The target is a helix-turn-helix (HTH) domain-containing protein from Bacteroidota, and the sequence used here may represent just one domain of it. Its site is a largely helical surface, rich in charged and polar residues, that includes a short connecting loop.

Target sequence: MSNNSISKLDYLNQLIRTKATGSPERLAKKMAVCKRSVFSYLDILRELGAKIAYDQYKKTYYYEEAGTFNFKFQKES

Starting antibody Fv: VH: EVQLVESGPGLVQPSQSLSITCTVSGFSHTDYDTHWVRQSPGKGLEWLGVIWSSGDSLYNAAFISRLSITKDNSKSQVFFKMNSLQPNDTAVYYCDRDDGEDYVLDYWGQGTLVTVSA VL: DVLMTQSPLSLPVSLGDQASISCRSSQTLYIINGGNYLEWYLQKPGQSPKLLIYKGSNRFYGVPDRFSGSGSGTDFTLKISRVEAEDLGVYYCFQNLDAPETFGGGTKLEIK

Structure prediction before any mutation:
Amino acid sequence: MSNNSISKLDYLNQLIRTKATGSPERLAKKMAVCKRSVFSYLDILRELGAKIAYDQYKKTYYYEEAGTFNFKFQKES
Amino acid sequence: EVQLVESGPGLVQPSQSLSITCTVSGFSHTDYDTHWVRQSPGKGLEWLGVIWSSGDSLYNAAFISRLSITKDNSKSQVFFKMNSLQPNDTAVYYCDRDDGEDYVLDYWGQGTLVTVSA
Amino acid sequence: DVLMTQSPLSLPVSLGDQASISCRSSQTLYIINGGNYLEWYLQKPGQSPKLLIYKGSNRFYGVPDRFSGSGSGTDFTLKISRVEAEDLGVYYCFQNLDAPETFGGGTKLEIK
């Protein structure tokens, strides 16, 4: 089952968008994953097209270009 | 040579607190994460939590209300404290080093047996 | 929590036999670019567990090549090509993708 991974990516996206991730260790705590896993999830979002940087003063990841991911089904009108 | 040694009380009365000291040598605990794992006949191996090199911690949710992991940067020691012990907390308690590169538990202490009297 | 299920619980063998131990996880342990978050440990009698395999198939330093790990996602196998007396003990699989990190229930490799 990969539903847990998709929900973690969605949560990570929300935290990055709102500049609320914290340091890698705080992010691991928020996501309930091991520290190594944080970097793997970030890399997934980067492979999907996001430019993600880390602000060491604010202790947060953020999108360098405004954007978001939508991990929910969108019906066409 | 990397070494971790757990030092604990042996016997604990029900509802009392457990304190274990992990003394490390051969590496700096300020550069490595330390995990705590216990082993009991009824539950096997259980991961309890980690204290990261930064001093922040992540705990197993089943233990979060009664568990505290801290460290002393000046003494090469990591401290494990668990409150409200019951007989099913009887176990061998281990501190383990996370190697930081492949994130494996590459060194384990020999463990300390903690018995909670019935 | 990720449930780790090992089989068999006990595996009696003769020395020199091939042994095969199974581990299944309740969710995938594979992450693209991260690999499989699955490890194997051996605990010999009276000792602490010791790492054998990480990332599903990589042998840790000093582990003999008669040990091999395979599988991906939710199904993993540890094989020992020729069992030696020093291989006897309890084998545990372990996932470190999600917190809490979790162990399998163990497989005791013992003399028939």
């Amino acid at each position: 089952m990969s539903n847990n991974s998709i929900s973690k990516l969605d949560y990570l996206n929300q935290l990055i968008r709102t500049k609320a991730t914290g340091s890698p260790e705080r992010l691991a705590k928020k996501m309930a994953v091991c520290k190594r896993s944080v970097f793997s999830y970030l890399d997934i979002l980067r492979e999907l097209g996001a430019k993600i940087a880390y602000d060491q003063y604010k202790k947060t990841y953020y999108y360098e270009e405004a954007g978001t991911f939508n991990f929910k089904f969108q019906k066409e009108s | 040579e990397v070494q971790l040694v757990e030092s604990g009380p042996g016997l604990v009365q029900p509802s009392q607190s457990l304190s274990i000291t992990c003394t490390v040598s051969g590496f700096s605990h300020t550069d490595y994460d330390t995990h705590w794992v216990r082993q009991s006949p009824g539950k096997g191996l259980e991961w309890l939590g980690v204290i990261w090199s930064s001093g922040d911690s992540l705990y197993n949710a089943a233990f979060i209300s009664r568990l505290s992991i801290t460290k002393d940067n000046s003494k090469s020691q990591v401290f494990f404290k668990m409150n409200s012990l019951q007989p099913n907390d009887t176990a061998v308690y281990y501190c383990d080093r996370d190697d930081g590169e492949d994130y494996v538990l590459d060194y384990w202490g020999q463990g300390t047996l903690v018995t909670v009297s019935a | 929590d990720v449930l780790m299920t090992q089989s068999p619980l006990s595996l009696p063998v003769s020395l020199g036999d091939q042994a095969s131990i199974s581990c299944r996880s309740s969710q995938t342990l594979y992450i693209i670019n991260g690999g499989n978050y699955l490890e194997w440990y051996l605990q010999k009698p009276g000792q602490s567990p010791k790492l054998l395999i990480y990332k599903g198939s990589n042998r840790f330093y000093g582990v003999p090549d008669r040990f091999s790990g395979s599988g991906s996602g939710t199904d993993f196998t540890l094989k020992i090509s020729r069992v030696e007396a020093e291989d006897l003990g309890v084998y545990y699989c372990f996932q470190n993708l999600d917190a809490p990190e979790t162990f399998g229930g163990g497989t005791k490799l013992e003399i028939k």

All structures and binding outcomes below come from a structure prediction model, and none is measured experimentally. Residues are numbered sequentially along each chain, not by an antibody scheme. Each trial alters the template, meaning the best design so far.

## Trial 1: heavy 53 and 103

Heavy S53Y with heavy Y103G is predicted to weaken binding. In the template, heavy Ser53 only grazes target Glu25, while heavy Tyr103 in CDR-H3 rests against target Arg36. Glycine removes that ring, a plausible cost, but the variant cannot be placed reliably on the target. Neither swap is kept.

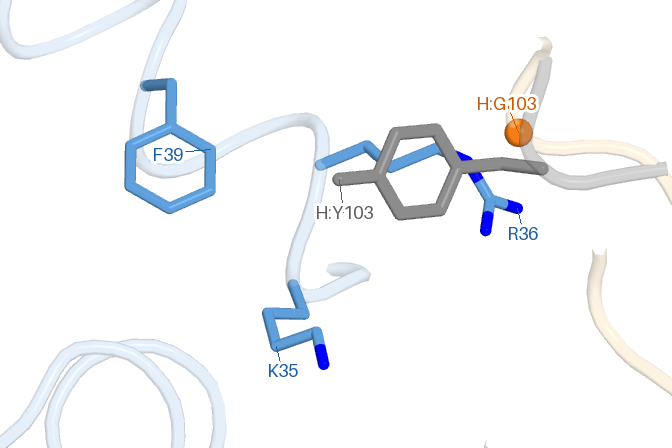
Heavy Y103G beside target Lys35, Arg36 and Phe39, with the old side chain in gray, the new residue in orange and target residues in blue. Throughout, dashed lines are the polar contacts of just the one model drawn; the discussion ignores those that don't recur across predictions.

## Trial 2: heavy 102 and light 34

Heavy D102Q and light G34K are predicted to be tolerated, with no clear gain. Both original residues make only marginal contact. Heavy Gln102 forms a backbone hydrogen bond with target Arg36, and light Lys34 lies against target Ser40 and forms a salt bridge with target Asp43. Light Ala99 gains packing on target Val33, but light Ile31 loses it on target Ser40. The added contacts bring no evident benefit, and the template stays.

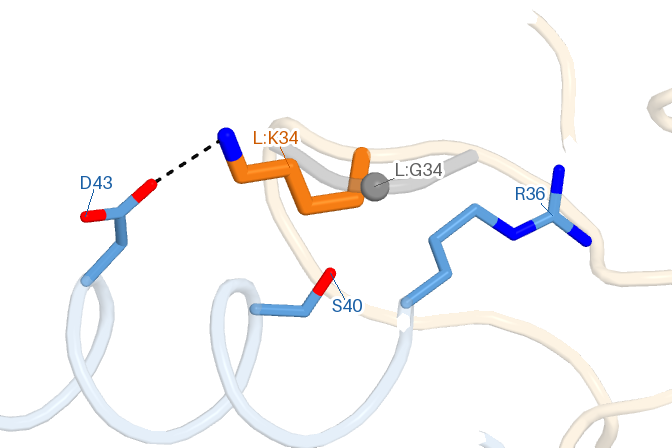
Light G34K with target Arg36, Ser40 and Asp43.

## Trial 3: light 28 and 37

Combining light T28Y and light Y37D gives a poorer predicted binder, which is discarded. Light Thr28 has no consistent contact, whereas light Tyr37 in CDR-L1 covers target Arg36 and Ser37 and hydrogen-bonds to target Ser40. The variant's placement is uncertain. Aspartate may be unable to replace the ring's packing, despite the arginine nearby.

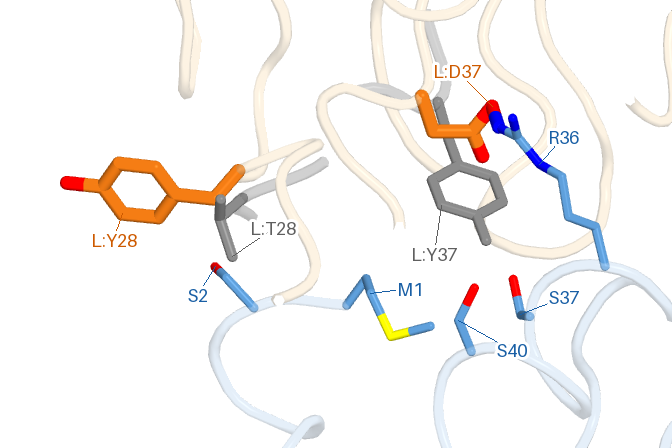
Light Y37D and T28Y with target Met1, Ser2, Arg36, Ser37 and Ser40.

## Trial 4: heavy 58 and light 37

Heavy L58F together with light Y37W is predicted to diminish binding. The swaps enlarge heavy Leu58, which leans on target Lys29, and light Tyr37, which meets target Arg36 and Ser37. Crowding at either position is possible, although there is no dependable complex to inspect. The template is retained.

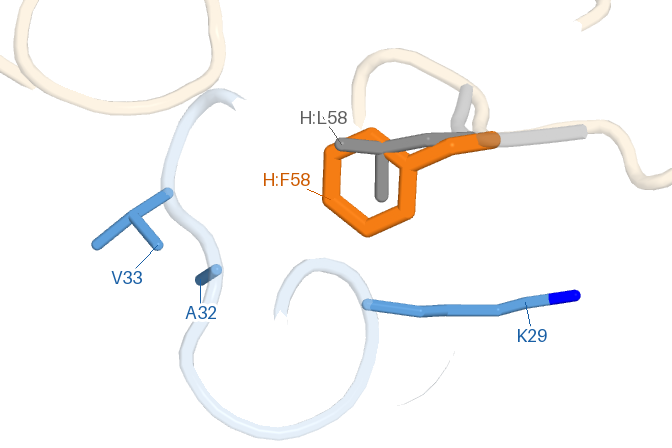
Heavy L58F, overlaid on the template's pose, near target Lys29, Ala32 and Val33.

## Trial 5: heavy 104 and light 34

The pair heavy V104I and light G34S is predicted to be damaging and is dropped. Heavy Val104 has no stable target contact, and light Gly34 merely brushes target Ser40. The variant has no well-defined binding mode, and these contacts do not explain why.

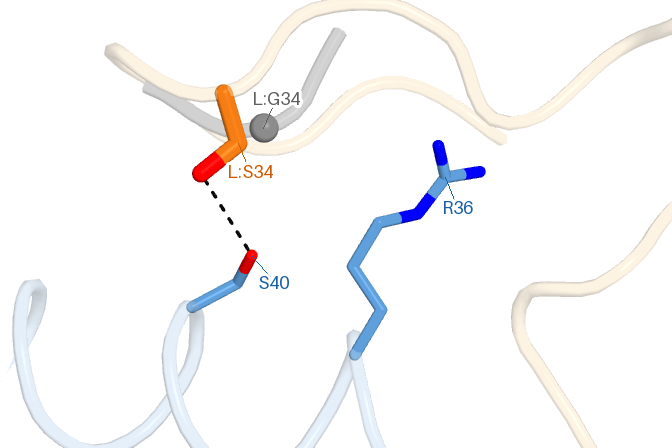
Light G34S near target Arg36 and Ser40.

## Trial 6: heavy 52 and light 98

With heavy W52Y and light D98V, binding is predicted to weaken. Heavy Trp52 in CDR-H2 lies over target Glu25 and Ala28, while light Asp98 skims target Lys8 and the loop from Ala32 to Cys34. Without a reliable model of the new complex, the loss cannot be assigned to either swap. The template stands.

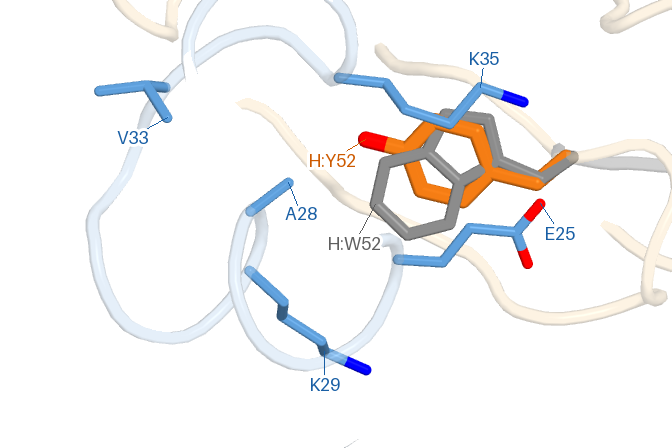
Heavy W52Y, overlaid on the template's pose, near target Glu25, Ala28, Lys29 and Lys35.

## Trial 7: light 37 and 99

Light Y37D plus light A99L makes a poorer predicted binder, with no trustworthy pose, and is set aside. In the template, light Ala99 in CDR-L3 touches target Ala32 and shares a main-chain hydrogen bond with it. As in trial 3, light position 37 loses its ring against target Arg36 and Ser37, which casts suspicion on the aspartate.

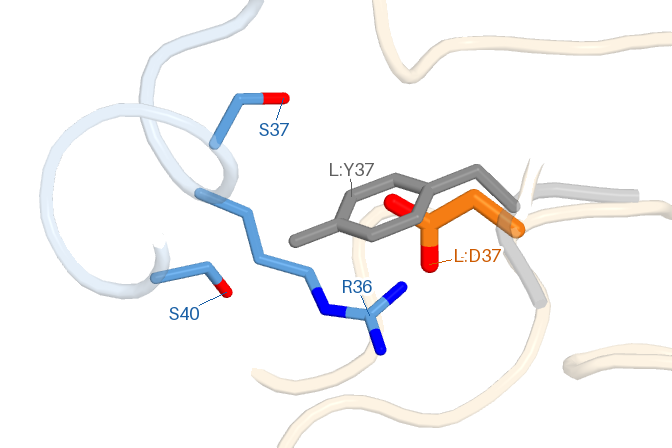
Light Y37D, overlaid on the template's pose, near target Arg36, Ser37 and Ser40.

## Trial 8: light 37 and 96

Light Y37W and light N96I are predicted to diminish binding, so neither is adopted. Light Asn96 has only glancing contact with target Cys34 and Ser37, and the new contacts cannot be established. This second setback involving tryptophan suggests that it fits the target's Arg36 and Ser37 surface less well than tyrosine, though isoleucine could also contribute.

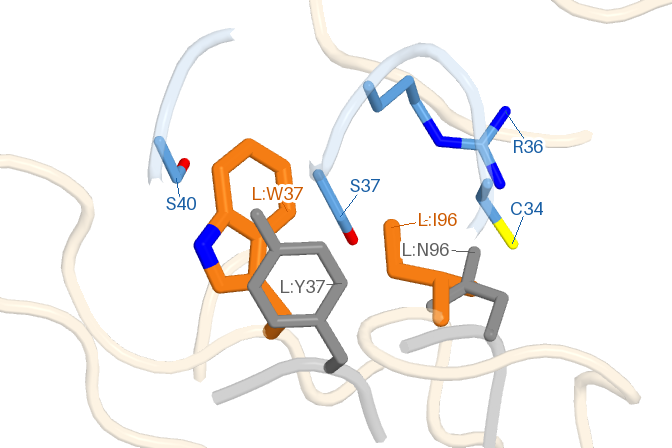
Light Y37W and N96I with target Cys34, Arg36, Ser37 and Ser40.

## Trial 9: heavy 52 and 58

Heavy W52Y with heavy L58N is predicted to strengthen binding, and the variant becomes the template. Heavy Tyr52 keeps the packing on target Glu25 and exchanges target Ala28 for Lys35. Heavy Asn58 only grazes target Lys29, where leucine packed, and light Ala99 gains contact with target Val33.

Heavy Asp33 is no longer close to the like charge of target Glu25. However, heavy Ser54 loses its hydrogen bond to that glutamate, and heavy Asp56 its salt bridge with target Lys29. Smaller, more polar side chains may suit this charged helix. Since W52Y also appears in trial 6, the accompanying swap seems to matter.

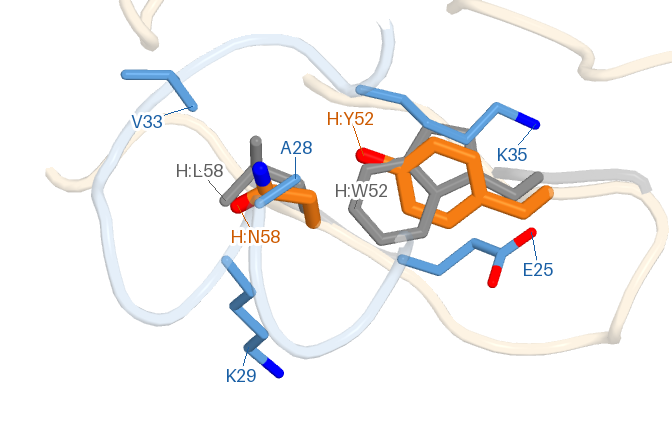
Heavy W52Y and L58N with target Glu25, Ala28, Lys29, Val33 and Lys35.

## Trial 10: heavy 33 and 103

Introducing heavy D33W and heavy Y103F is predicted to be damaging. The antibody shifts to another pose, in which heavy Trp33 lies against target Pro24, Glu25 and Lys35, and heavy Phe103 leaves target Arg36 for Ala28, Lys29 and Lys35. The lost salt bridge between heavy Asp33 and target Lys35 may help to orient the template, which is retained.

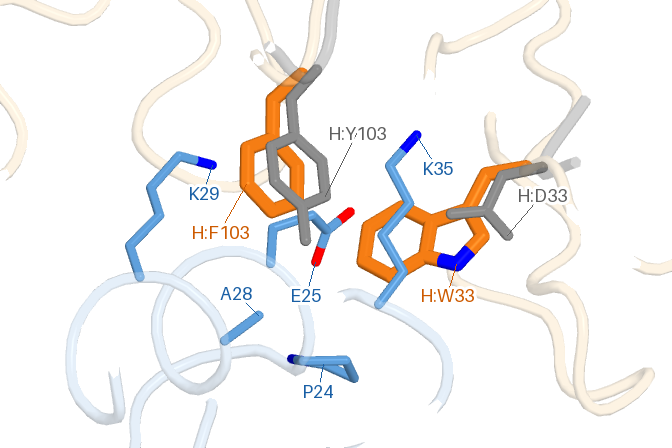
Heavy Y103F and D33W, with the old binder overlaid on the new pose, near target Pro24, Glu25, Ala28, Lys29 and Lys35.

## Trial 11: heavy 52 and light 98

Heavy Y52D and light D98F yield a much poorer predicted binder, which is rejected. Its pose is unresolved, but aspartate would remove the ring against target Glu25 and Lys35 and could repel the glutamate. Light Asp98 touches the target only lightly, yet both hydrophobic replacements tried there accompany losses, so it may matter too.

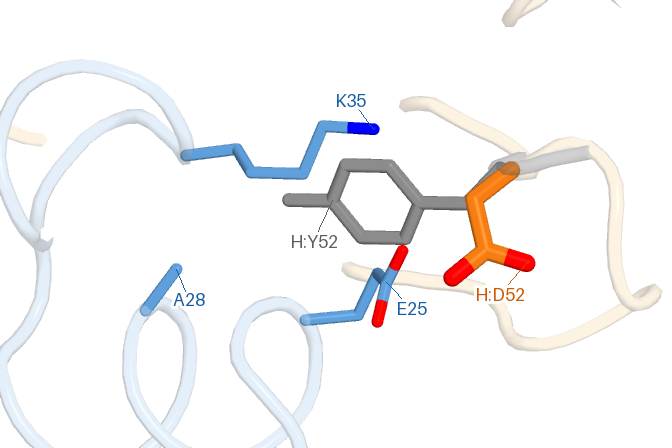
Heavy Y52D, overlaid on the template's pose, near target Glu25, Ala28 and Lys35.

## Trial 12: heavy 56 and 103

Heavy D56R combined with heavy Y103Q is predicted to weaken binding sharply. In the current template, heavy Asp56 forms a salt bridge with target Arg26, and heavy Tyr103 rests on target Arg36. Charge reversal and loss of the ring are both plausible causes, though no credible complex emerges. Both swaps are dropped.

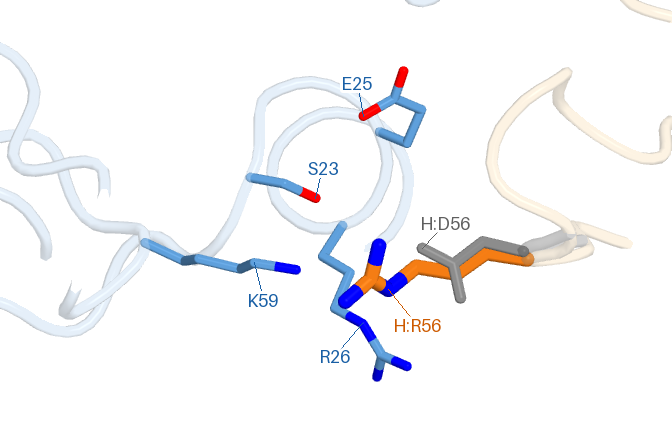
Heavy D56R, overlaid on the template's pose, near target Ser23, Glu25, Arg26 and Lys59.

## Trial 13: heavy 54 and light 99

Heavy S54N and light A99S leave predicted binding about the same. The pose changes, however. Heavy position 54 moves from the edge of target Glu25 onto Phe39, and light position 99 leaves target Ala32 and Val33 for Lys59. The result therefore says little about either swap in the original pose, and the template is unchanged.

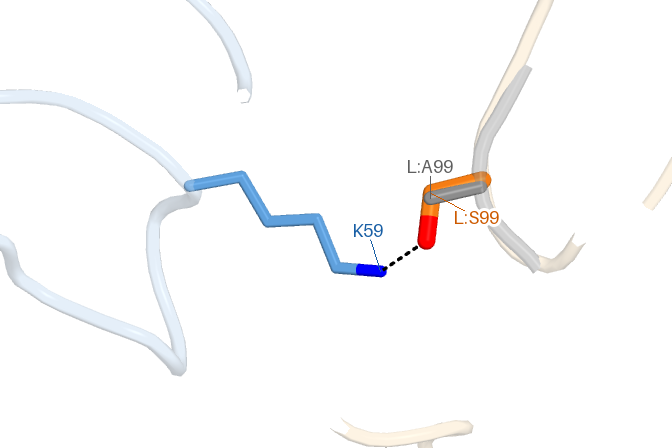
Light A99S, with the old binder overlaid on the new pose, near target Lys59.

## Trial 14: light 37 and 99

Light Y37F plus light A99L is predicted to boost binding, and both are carried forward. Light Phe37 still covers target Arg36 and Ser37, without the hydrogen bond to Ser40. Light Leu99 keeps the main-chain bond to target Ala32 and spreads across Ala32, Val33 and Cys34, a nonpolar stretch that probably suits the larger aliphatic side chain.

Heavy Tyr103 also gains packing on target Phe39, as does light Lys55 on target Arg36, while light Ile31 loses it on target Ser40. Trial 7 also contains A99L, so the contrast suggests a need for the ring at light 37, although the templates differ.

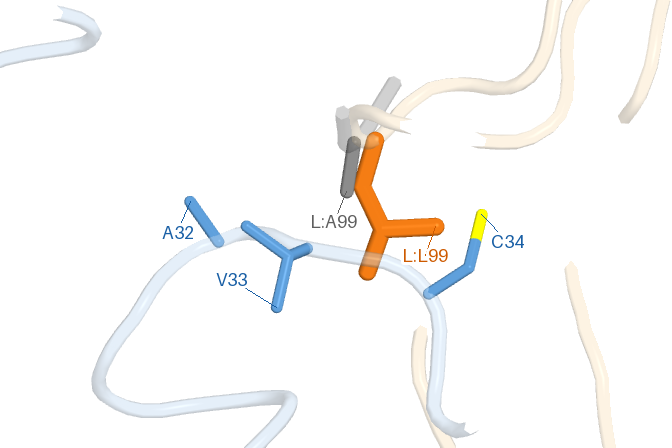
Light A99L with target Ala32, Val33 and Cys34.

## Trial 15: heavy 58 and light 99

Together, heavy N58Y and light L99S are predicted to be highly damaging and are not kept. Heavy Asn58 packs against target Lys29 in this template, and tyrosine may be too bulky there, echoing phenylalanine in trial 4. Serine would also offer the target's nonpolar loop less surface than leucine. Both readings are tentative because the variant cannot be positioned with confidence.

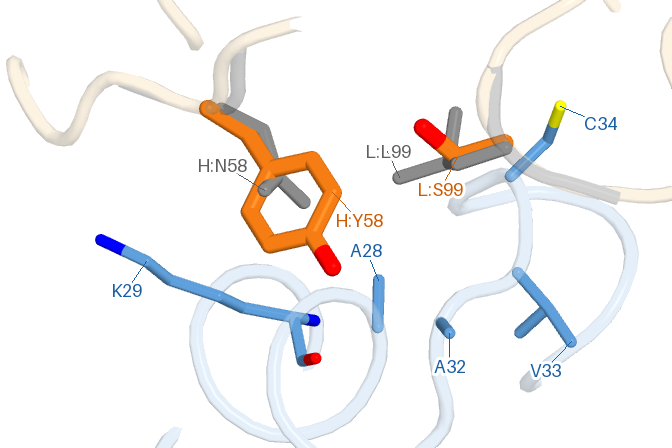
Light L99S and heavy N58Y, overlaid on the template's pose, near target Lys29, Ala32, Val33 and Cys34.

## Trial 16: heavy 54 and light 101

Heavy S54N and light E101Q produce a better predicted binder, which takes over as the template. Where serine hardly reached target Glu25, heavy Asn54 packs against it and forms a hydrogen bond. Light Gln101 keeps the contact with target Cys34 while shedding a negative charge. Either the longer hydrogen-bond donor or the neutral amide beside the loop could account for the gain.

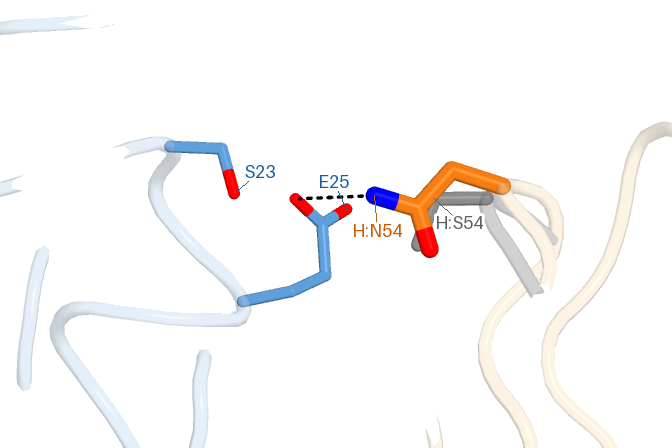
Heavy S54N with target Ser23 and Glu25.

## Trial 17: light 37 and 99

Light F37Y with light L99S is predicted to diminish binding greatly, and the template stays. Light Tyr37 regains its hydrogen bond to target Ser40. Light Ser99 holds the main-chain bond to target Ala32 but no longer packs on Cys34. Target Arg36 also loses a backbone hydrogen bond from light Gly34 and packing from light Lys55. With trial 15, this points toward the value of leucine, although no variant isolates it.

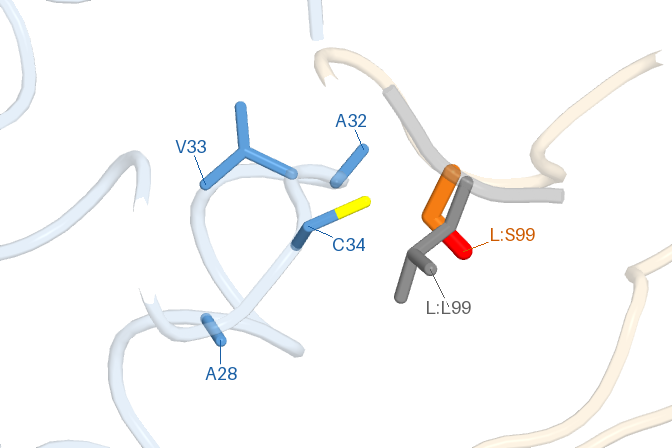
Light L99S with target Ala28, Ala32, Val33 and Cys34.

## The resulting design

The best design is that of trial 16, a far better predicted binder than the start, with a confidently modelled interface. It carries heavy W52Y, S54N and L58N, and light Y37F, A99L and E101Q.

Final sequence: VH: EVQLVESGPGLVQPSQSLSITCTVSGFSHTDYDTHWVRQSPGKGLEWLGVIYSNGDSNYNAAFISRLSITKDNSKSQVFFKMNSLQPNDTAVYYCDRDDGEDYVLDYWGQGTLVTVSA VL: DVLMTQSPLSLPVSLGDQASISCRSSQTLYIINGGNFLEWYLQKPGQSPKLLIYKGSNRFYGVPDRFSGSGSGTDFTLKISRVEAEDLGVYYCFQNLDLPQTFGGGTKLEIK

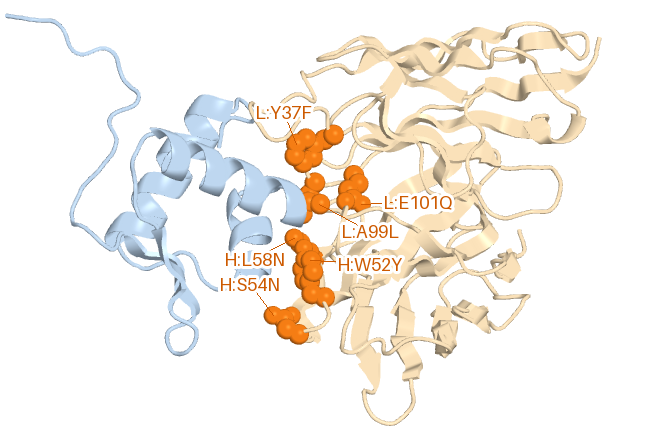
The final complex, with the target in pale blue, the binder in pale orange and side chains that differ from the start as orange spheres.

On the heavy chain, the predictions favor matching the target's charges, with Asp33 opposite target Lys35 and Asp56 opposite target Arg26. They also favor tyrosine at heavy 52 and a donor such as asparagine at heavy 54 against target Glu25, a compact polar residue at heavy 58 beside target Lys29, and tyrosine at heavy 103 over target Arg36 and Phe39.

On the light chain, they favor phenylalanine at 37 against target Arg36 and Ser37, and close coverage of the target's loop from Ala32 to Cys34. That coverage comes from main-chain hydrogen bonds at light 97 and 99, a leucine side chain at 99 and a neutral glutamine at 101.

The predictions disfavor losing the rings at heavy 52, heavy 103 or light 37, and replacing the acids at heavy 33 or 56. They also weigh against aromatics at heavy 58, tryptophan at light 37, hydrophobic residues at light 98 and serine in place of light Leu99. Every swap is tested in a pair, so each single-position preference remains an inference.